# Fitting Two Helices to the Tail and Loops of AMP Nucleosidase

## The starting interface

The target is AMP nucleosidase from an Ignavibacteria bacterium, an enzyme that splits AMP into adenine and ribose 5-phosphate. The sequence used here may be one domain of it.

Target sequence: MNKIITIFGSSFPKPGKDEYEFACNLGKKLGKSGFDICNGGFYGTMEASAKGAAEAGISTIGVTIDSFGLKANKFIQTEIKCKNLFERISKLIELGDGYIILKGGTGTLLEFSAVWELANKKMIKKKPLVAYKDYWNDLVKLIDQRMILEKRDKGIVFLSDNIEEIVSYLKFCLEK

The binder is a 63-residue miniprotein.

Starting design: MTKKELLDAVDRIMKATEKKSPGGPSVDDILLAIGRAFHKEYPDNFELMRLAHKALQEKFKKR

A model of the two together, with the target as the first chain:
Amino acid sequence: MNKIITIFGSSFPKPGKDEYEFACNLGKKLGKSGFDICNGGFYGTMEASAKGAAEAGISTIGVTIDSFGLKANKFIQTEIKCKNLFERISKLIELGDGYIILKGGTGTLLEFSAVWELANKKMIKKKPLVAYKDYWNDLVKLIDQRMILEKRDKGIVFLSDNIEEIVSYLKFCLEK
Amino acid sequence: MTKKELLDAVDRIMKATEKKSPGGPSVDDILLAIGRAFHKEYPDNFELMRLAHKALQEKFKKR
Repeated sequence: MNKIITIFGSSFPKPGKDEYEFACNLGKKLGKSGFDICNGGFYGTMEASAKGAAEAGISTIGVTIDSFGLKANKFIQTEIKCKNLFERISKLIELGDGYIILKGGTGTLLEFSAVWELANKKMIKKKPLVAYKDYWNDLVKLIDQRMILEKRDKGIVFLSDNIEEIVSYLKFCLEK
Repeated sequence: MTKKELLDAVDRIMKATEKKSPGGPSVDDILLAIGRAFHKEYPDNFELMRLAHKALQEKFKKR
């Protein structure tokens, strides 16, 4: 079975815009490298990455929530419906063998924080965690400085905004 | 692990991979061999995996 990469990101970007096209190219490169993908199943970067992965011919999993009143995008092959926000986040984290955090607002930040905290508390097995460098760099540095101060695990977030480097890192961590 | 120890481990594994690859290892072959070795010796240490990957990328730039 293929390793699954869960991708978190904003629902805002539209086709033809830089963030959308980055997510699409990322999904395609992941698929061509033998990864399946998982995301929230709706719009923006979720649609873009699923589109790119579908073009590469791999499985796409959407973890949706009915209370949003939204339909999964047409590039999702397998939809898993959840009752509420925290069940959805838990499922997205559980399914992933690795994680990519794209740009986003508070919803993306919540997901990033959940993955990061669960790994730190050993409530899930530690897995590779990538964050879009230019956007998340200052936050990651701030939190890592605090983790150093508290003598806790630090330096686990891989910062990159280069698709080839991101996929290289995931292969490095996940291929046995 | 110190930076020197990390770099020495990367160099050692690269040399071993080169010996085992009669036609010469690809960049991907070296990457995967180092990933497996560090994962085996230091399981679930993603700070180390990140640092090892960075060190390897720098070595490929100089080659």

Its helices 2 and 3 face the target. From helix 2, Leu31 and Ile34 rest against the target's Phe172, Leu32 lies by the target's Lys171 and Glu175, Arg36 reaches the target's Lys176, and Asp28 forms a salt bridge with the target's Lys171. From helix 3, Phe46 lies among the target's Lys126, Lys127, Pro128, Ile156 and Cys173. Glu47 pairs with the target's Lys154, while Met49, Arg50, Ala52, His53 and Gln57 continue along the target's 155–158 stretch and its helix at 168–173.

Both the structures and the outcomes below are computed from predicted models of the interface, not measured. Each step is compared with the template, the best design so far.

## The start of helix 3 and the lysine loop

Problem: Phe46 and Glu47 are neighbors near the start of binder helix 3. What happens with Phe46Asp + Glu47Asp?

Solution: The pair scores far below the template, which stays. Phe46 had a broad contact with the target's Lys126–Pro128 loop, Ile156 and Cys173, and Glu47 had its salt bridge to the target's Lys154. Neither new side chain is placed with confidence. A likely reason is that Asp46 is too small and polar to replace an aromatic ring.

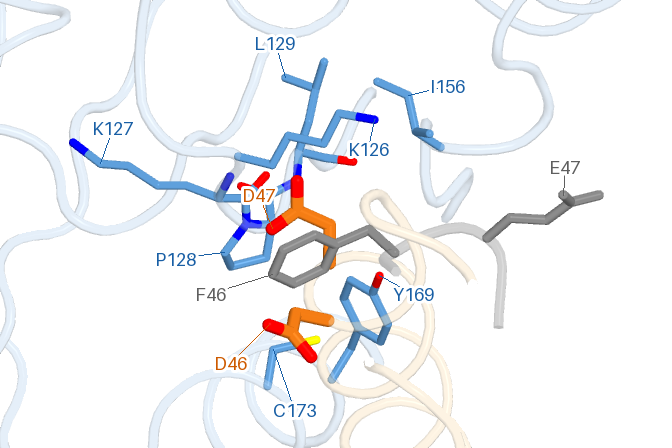
Close-up of Phe46Asp + Glu47Asp laid onto the earlier design's pose, old side chains gray, new ones orange, and target residues including Lys126, Lys127 and Ile156 blue. Each close-up shows one of several predicted models, with close polar atoms joined by dashes; the text counts only contacts that most of the models share.

Problem: Ile34 sits on helix 2, Phe46 on helix 3. How does the template respond to Ile34His + Phe46Glu?

Solution: This is strongly disfavored by the calculation, and the template is kept. Ile34 had been against the target's Phe172, and Phe46 against the lysine loop; the model is unsure where either replacement goes. Both changes put a polar side chain where a greasy one had been, which probably costs apolar contact, though the two effects can't be separated.

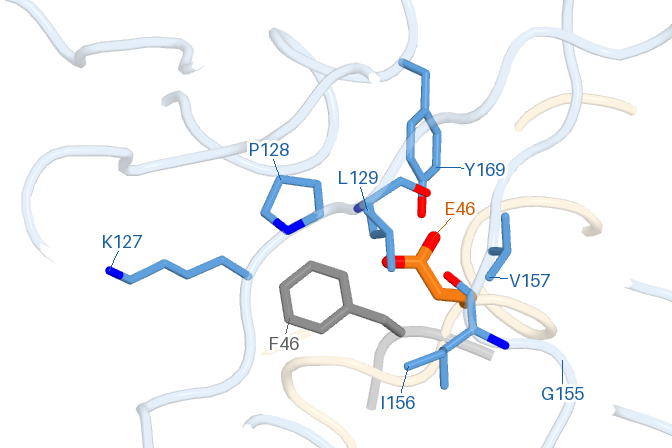
Close-up of Phe46Glu laid onto the earlier design's pose, with the target's Lys127, Pro128 and Ile156.

Problem: Asn45 lies in the loop just before helix 3. Does the single replacement Asn45Ser matter?

Solution: Yes, the modelled interaction gets much weaker, and the template holds. Asn45 has no steady contact with the target, and Ser45 is not confidently positioned. The contacts don't explain so large a drop.

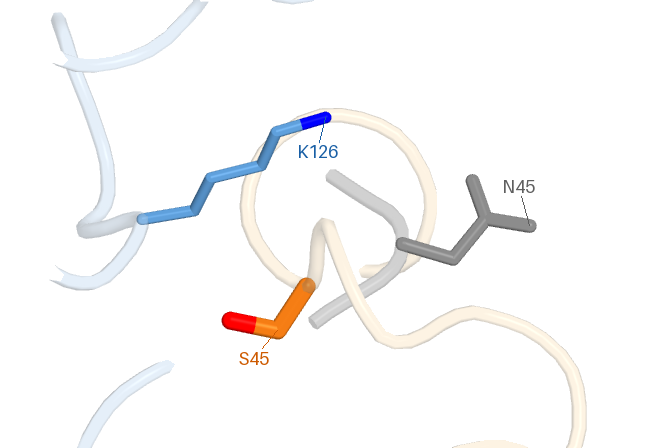
Close-up of Asn45Ser laid onto the earlier design's pose, with the target's Lys126.

Problem: Phe46 and Arg50 sit one turn apart on helix 3. What does Phe46Trp + Arg50His do?

Solution: It scores level with the template, which therefore stays. Trp46 keeps every target contact Phe46 had, plausibly because it is also large and aromatic. Arg50 had a hydrogen bond to the backbone of the target's Gly155; His50 instead bonds to the target's Tyr169 and still touches Phe158. Elsewhere, binder Arg36 loses the target's Lys176, while His39 gains a bond to the backbone of Cys173.

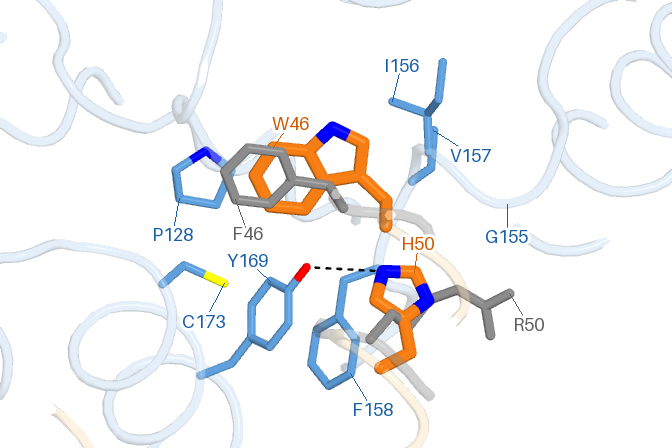
Close-up of Phe46Trp + Arg50His, with the target's Pro128, Gly155, Phe158 and Tyr169.

## The middle of both helices and Phe172

Problem: Met49 lies mid-helix 3, and Gln57 further along it. How does Met49Asp + Gln57His fare?

Solution: Far below the template, which is unchanged. Met49 had covered the target's Phe172 and Cys173, and Gln57 had a hydrogen bond to the target's Ser168. Neither replacement has a reliable position. A charged Asp49 is probably a poor partner for Phe172, but the share owed to His57 is unknown.

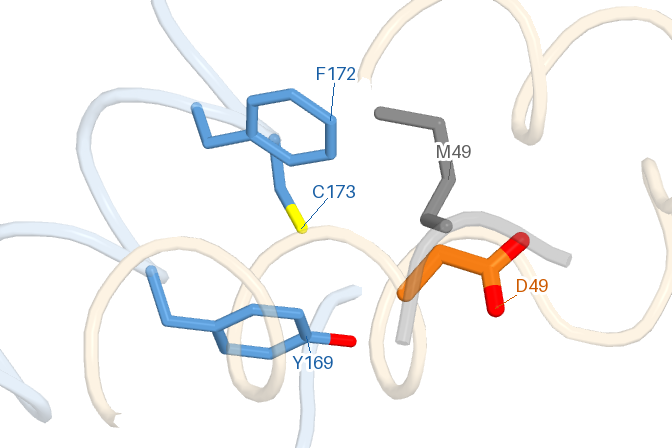
Close-up of Met49Asp laid onto the earlier design's pose, with the target's Tyr169, Phe172 and Cys173.

Problem: Leu31 is on helix 2, and Asp44 is in the loop between the helices. What follows from Leu31Phe + Asp44Ser?

Solution: The modelled interaction gets weaker, and the template remains. Leu31 had rested on the target's Phe172, while Asp44 only grazed the target's Lys125 and Lys126. Both new side chains are uncertain in the model. Phe31 may simply be too bulky here, and Ser44 gives up a negative charge beside lysines; the pair doesn't show which matters.

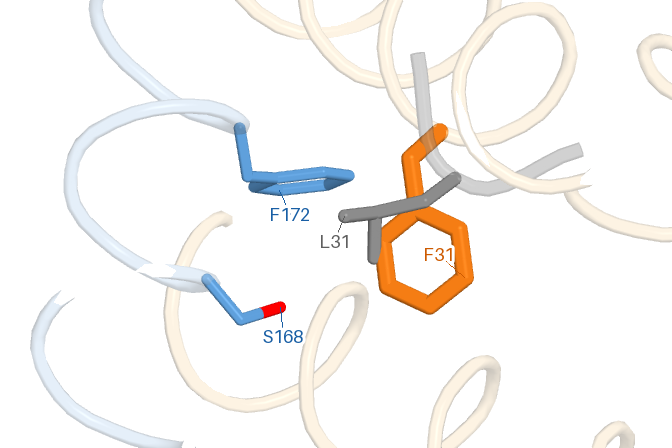
Close-up of Leu31Phe, with the target's Ser168 and Phe172.

Problem: Asp44 sits in the loop, Ala52 mid-helix 3. Does Asp44Gln + Ala52Leu help?

Solution: No, it scores below the template, which stays. Gln44 settles on the target's Lys125, and Leu52 touches the target's Phe172 just as Ala52 did. Binder His39 gains the target's Lys126, but His53 loses Phe158. These modest shifts don't clearly account for the result.

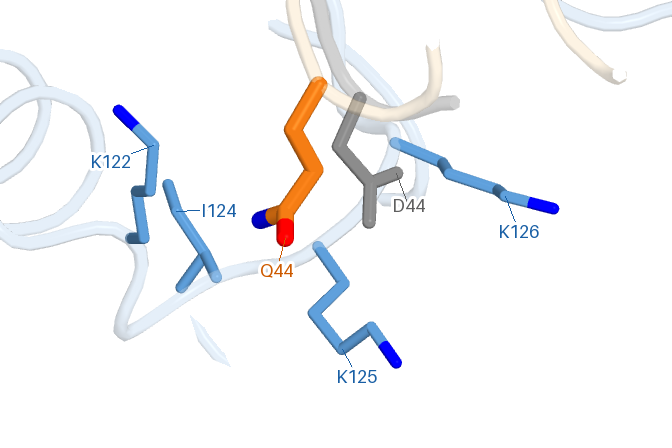
Close-up of Asp44Gln, with the target's Lys122, Lys125 and Lys126.

Problem: Ile34 and Phe46 come up together again, now as Ile34Ser + Phe46Leu. Is a smaller greasy residue enough at 46?

Solution: The pair is disfavored by the calculation, and the template is retained. Ser34 hardly meets the target's Phe172. Leu46 keeps the target's Lys127 and Ile156 but gives up Lys126, Pro128 and Cys173, as might be expected of a smaller side chain. Binder Asp28 also loses its salt bridge to the target's Lys171.

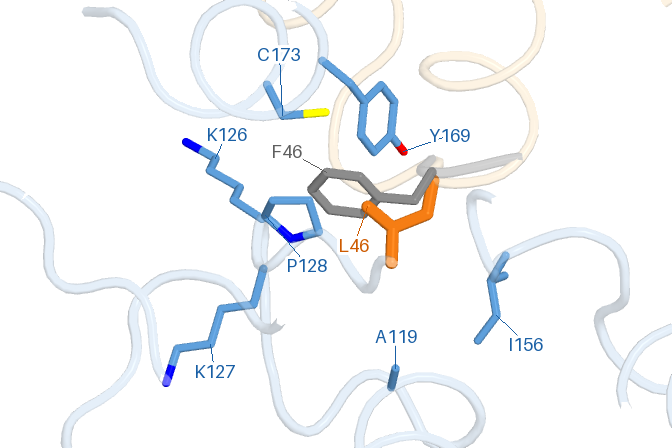
Close-up of Phe46Leu, with the target's Lys126, Lys127, Pro128 and Ile156.

## The end of helix 2 and the target's tail

Problem: His39 is near the end of helix 2 and has no steady target contact. What does His39Arg bring on its own?

Solution: It scores above the template and becomes the new one. Arg39 forms hydrogen bonds to the backbone of the target's Phe172, Cys173 and Glu175, and lies against Cys173. The gain can be credited to this replacement, probably because a long polar side chain reaches partners that His39 didn't.

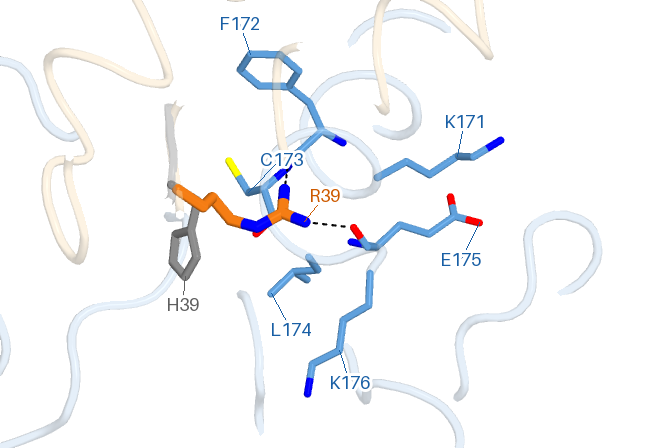
Close-up of His39Arg, with the target's Phe172, Cys173, Glu175 and Lys176.

Problem: Glu47 and Ala52 both lie on helix 3. With Arg39 in place, what does Glu47His + Ala52Tyr do?

Solution: It falls far below the template, which is kept. Glu47 had its salt bridge to the target's Lys154, and Ala52 a small contact with the target's Phe172. The model places neither replacement confidently. His47 lacks the negative charge that suits Lys154, and Tyr52 is much larger than Ala52; either could contribute.

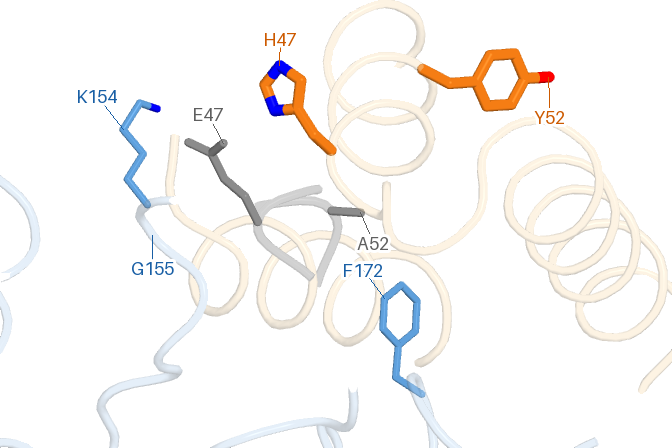
Close-up of Glu47His + Ala52Tyr laid onto the earlier design's pose, with the target's Lys154, Gly155 and Phe172.

Problem: Leu31 and Asp44 change together once more, as Leu31Ile + Asp44Ala. Can such a mild swap at 31 be tolerated?

Solution: The pair scores far below the template, which stands. Yet Ile31 still rests on the target's Phe172, and Ala44, like Asp44, only grazes Lys126. The one listed loss is between binder Phe46 and the target's Cys173, too little to explain a drop of this size.

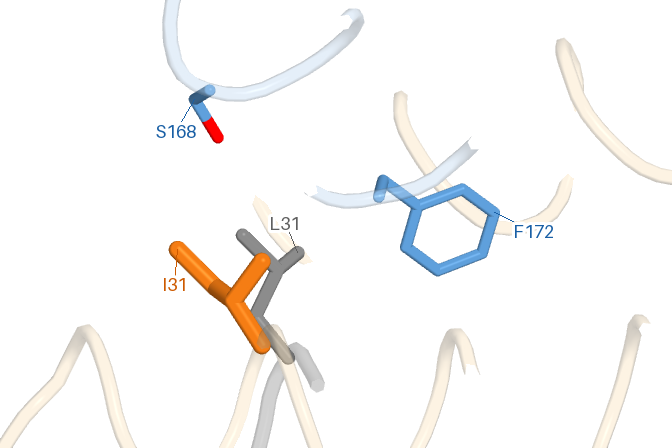
Close-up of Leu31Ile, with the target's Ser168 and Phe172.

Problem: Arg36 is on helix 2, Phe46 near the start of helix 3. What comes of Arg36Gln + Phe46Pro?

Solution: A large loss in the prediction, so the template stays. Arg36 had held the backbone of the target's Lys176 by a hydrogen bond, and Phe46 had its broad contact with the lysine loop. Neither new residue is dependably placed. Pro46 has no aromatic ring to fill that space, a probable part of the cause.

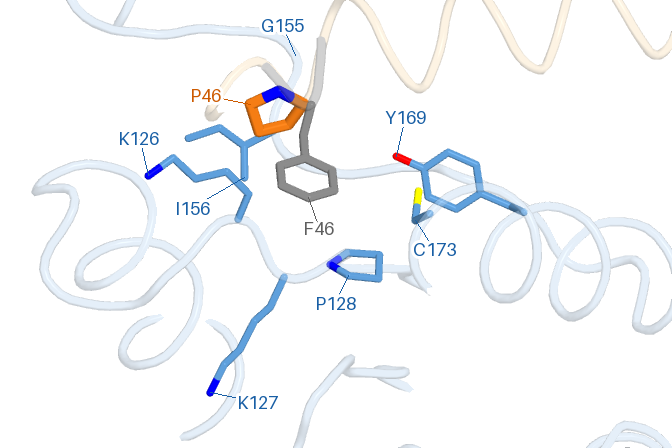
Close-up of Phe46Pro, with the target's Lys126, Lys127, Pro128 and Ile156.

Problem: Phe46 and Glu47 now become Phe46Glu + Glu47Thr. Does moving the acid one place along work?

Solution: The calculation strongly disfavors it, leaving the template as it was. The ring at 46 and the salt bridge from Glu47 to the target's Lys154 are both removed, and the new side chains have no trustworthy position. Glu46 brings a negative charge near lysines, but that apparently doesn't make up for what is removed.

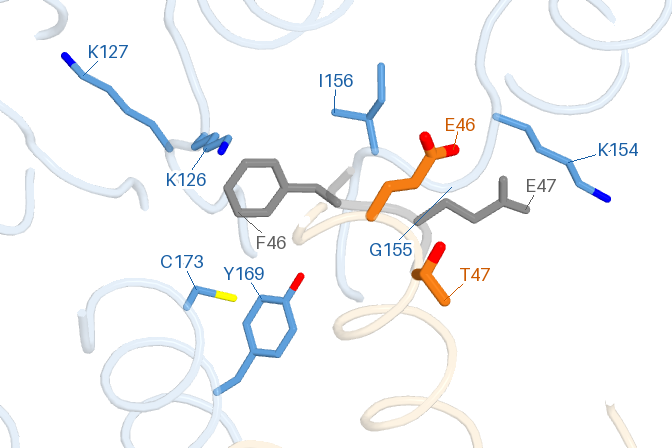
Close-up of Phe46Glu + Glu47Thr, with the target's Lys126, Lys127, Lys154 and Ile156.

Problem: Arg39 on helix 2 and Met49 on helix 3 both lie near the target's Cys173. What does Arg39Tyr + Met49Tyr do there?

Solution: The modelled interaction gets far weaker, and the template survives. Arg39 had its hydrogen bonds to the backbone of the target's tail, and Met49 its contact with Phe172 and Cys173. Neither tyrosine is placed with confidence. Two bulky rings may crowd this area, though the pair can't say which one does the harm.

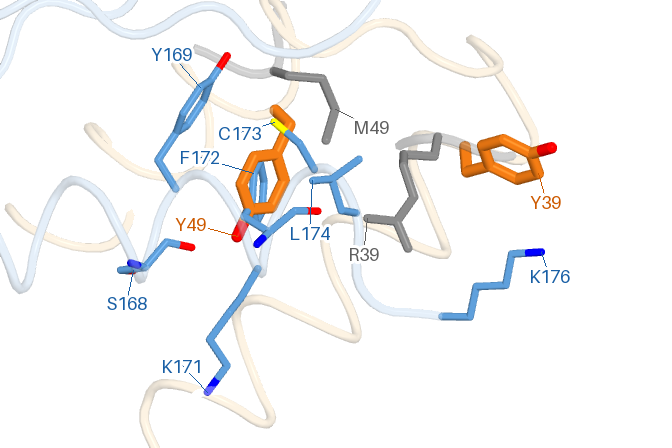
Close-up of Arg39Tyr + Met49Tyr laid onto the earlier design's pose, with the target's Lys171, Phe172 and Cys173.

## Helix 3 between the two target loops

Problem: Ile34 faces the target's Phe172 from helix 2, and Arg50 faces the 155–158 stretch from helix 3. What does Ile34Val + Arg50Gln change?

Solution: It scores far above the template and replaces it. Val34 rests on the target's Phe172, which Ile34 had only just met. Gln50 has hydrogen bonds to the backbone of the target's Gly155 and Val157, where Arg50 had one to Gly155 alone, and it keeps Phe158 and Tyr169. Binder Asp44 also gains a bond to the backbone of the target's Lys126. An uncharged, polar Gln50 plausibly suits exposed backbone, but the credit is shared.

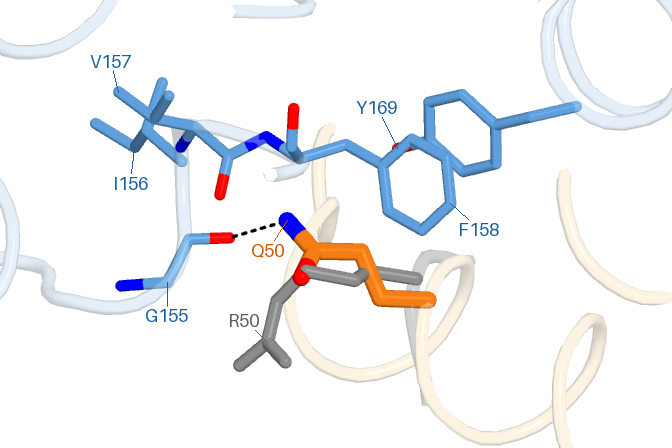
Close-up of Arg50Gln, with the target's Gly155, Val157, Phe158 and Tyr169.

Problem: Leu32 is on helix 2, and Asp44 is in the loop. How does Leu32Ala + Asp44Ala compare?

Solution: Below the template, which is carried on. Leu32 had covered the target's Lys171; the smaller Ala32 only brushes Glu175 and Lys176. Asp44 had met Lys125 and the backbone of Lys126, whereas Ala44 has no steady contact. Binder Phe46 also loses the target's Lys126 and Cys173. Lost size at 32 and lost polarity at 44 both fit the result.

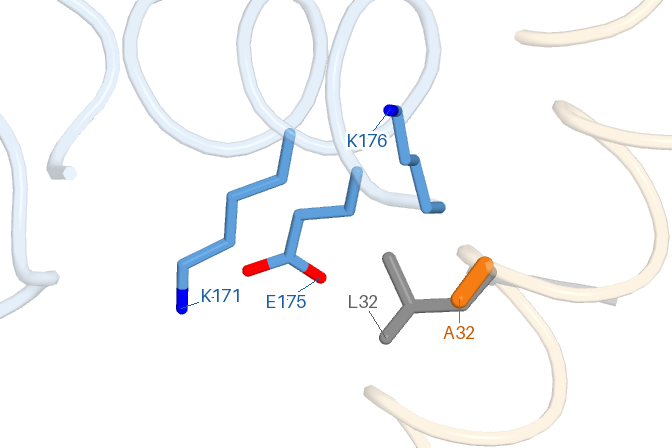
Close-up of Leu32Ala, with the target's Lys171, Glu175 and Lys176.

Problem: Asn39 would be shorter than Arg39, and Tyr46 would add a hydroxyl to the ring of Phe46. What does Arg39Asn + Phe46Tyr do?

Solution: It is favored by the calculation and becomes the template. Asn39 bonds to the target's Lys126 and Glu175 and to the backbone of Cys173. Tyr46 touches the target's Ala119, Lys126 and Ile156, and adds a hydrogen bond to the backbone of Lys127. Binder Arg36 now forms a salt bridge with the target's Glu175. Tyr46 plausibly works by staying aromatic while adding polarity, but the pair shares the gain.

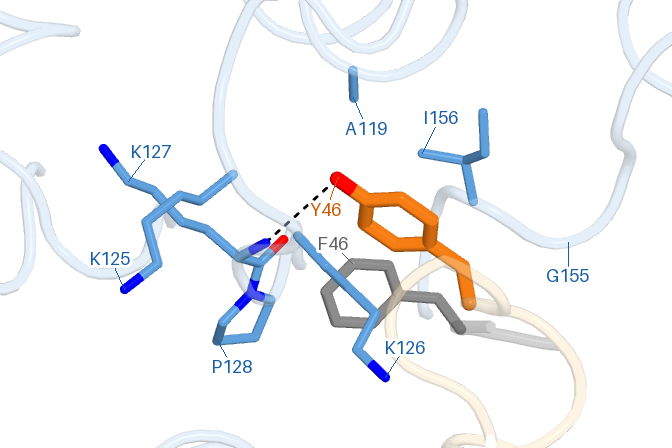
Close-up of Phe46Tyr, with the target's Ala119, Lys126, Lys127 and Ile156.

Problem: Tyr46 and Met49 lie on the same stretch of helix 3. What does Tyr46Leu + Met49Glu do?

Solution: It scores far below the template, which stays. Leu46 still touches the target's Lys126, Lys127 and Ile156 but loses the bond to the Lys127 backbone. Glu49 gains a salt bridge with the target's Lys126 and loses Phe172. The new charge pair apparently doesn't repay the lost ring and apolar contact.

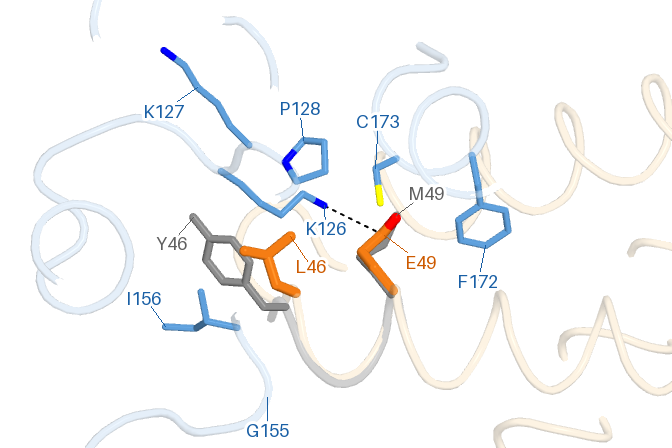
Close-up of Tyr46Leu + Met49Glu, with the target's Lys126, Lys127, Phe172 and Cys173.

The best design overall is therefore the one carrying Ile34Val, His39Asn, Phe46Tyr and Arg50Gln relative to the start, and it is predicted to be far better than that start.

Best design: MTKKELLDAVDRIMKATEKKSPGGPSVDDILLAVGRAFNKEYPDNYELMQLAHKALQEKFKKR

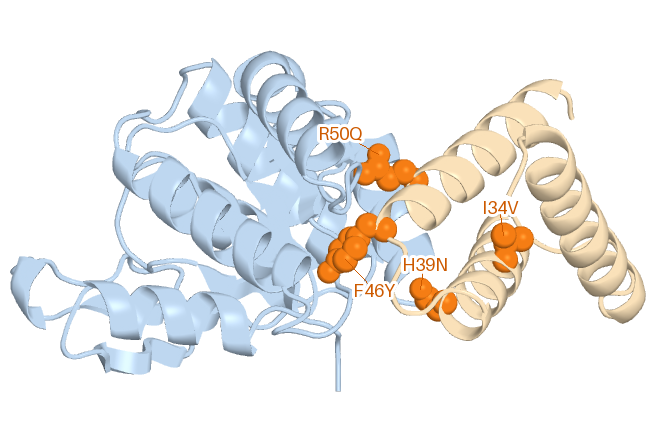
The whole final complex, target pale blue and binder pale orange, with the side chains that differ from the start as orange spheres.

## What this target wants from a binder

At position 46, between the target's lysine loop and Ile156, the predictions favor a large aromatic side chain. Phe, Trp and Tyr all appear in designs that hold level or lead, while Asp, Glu, Leu and Pro appear only in losing pairs. Beside the target's Phe172, they favor modest apolar residues: Leu31, Val34, Met49 and Ala52. Polar or bulkier choices there came with losses, always alongside a second edit.

Position 39 wants a polar side chain that bonds to the target's tail. His39Arg shows this alone; Asn39 did well and Tyr39 badly, each in a pair. At position 50, Gln is the best choice seen, bonding to the backbone of the target's Gly155 and Val157.

Acids at 44 and 47 suit the neighboring target lysines, and Glu47 looks better than the shorter Asp, though no edit tests either position alone. Asn45 is best left as it is, for reasons the contacts don't reveal. Above all, the predictions advise against trading apolar contact for charge: acids at 46 and 49 lost every time, even with lysines close by.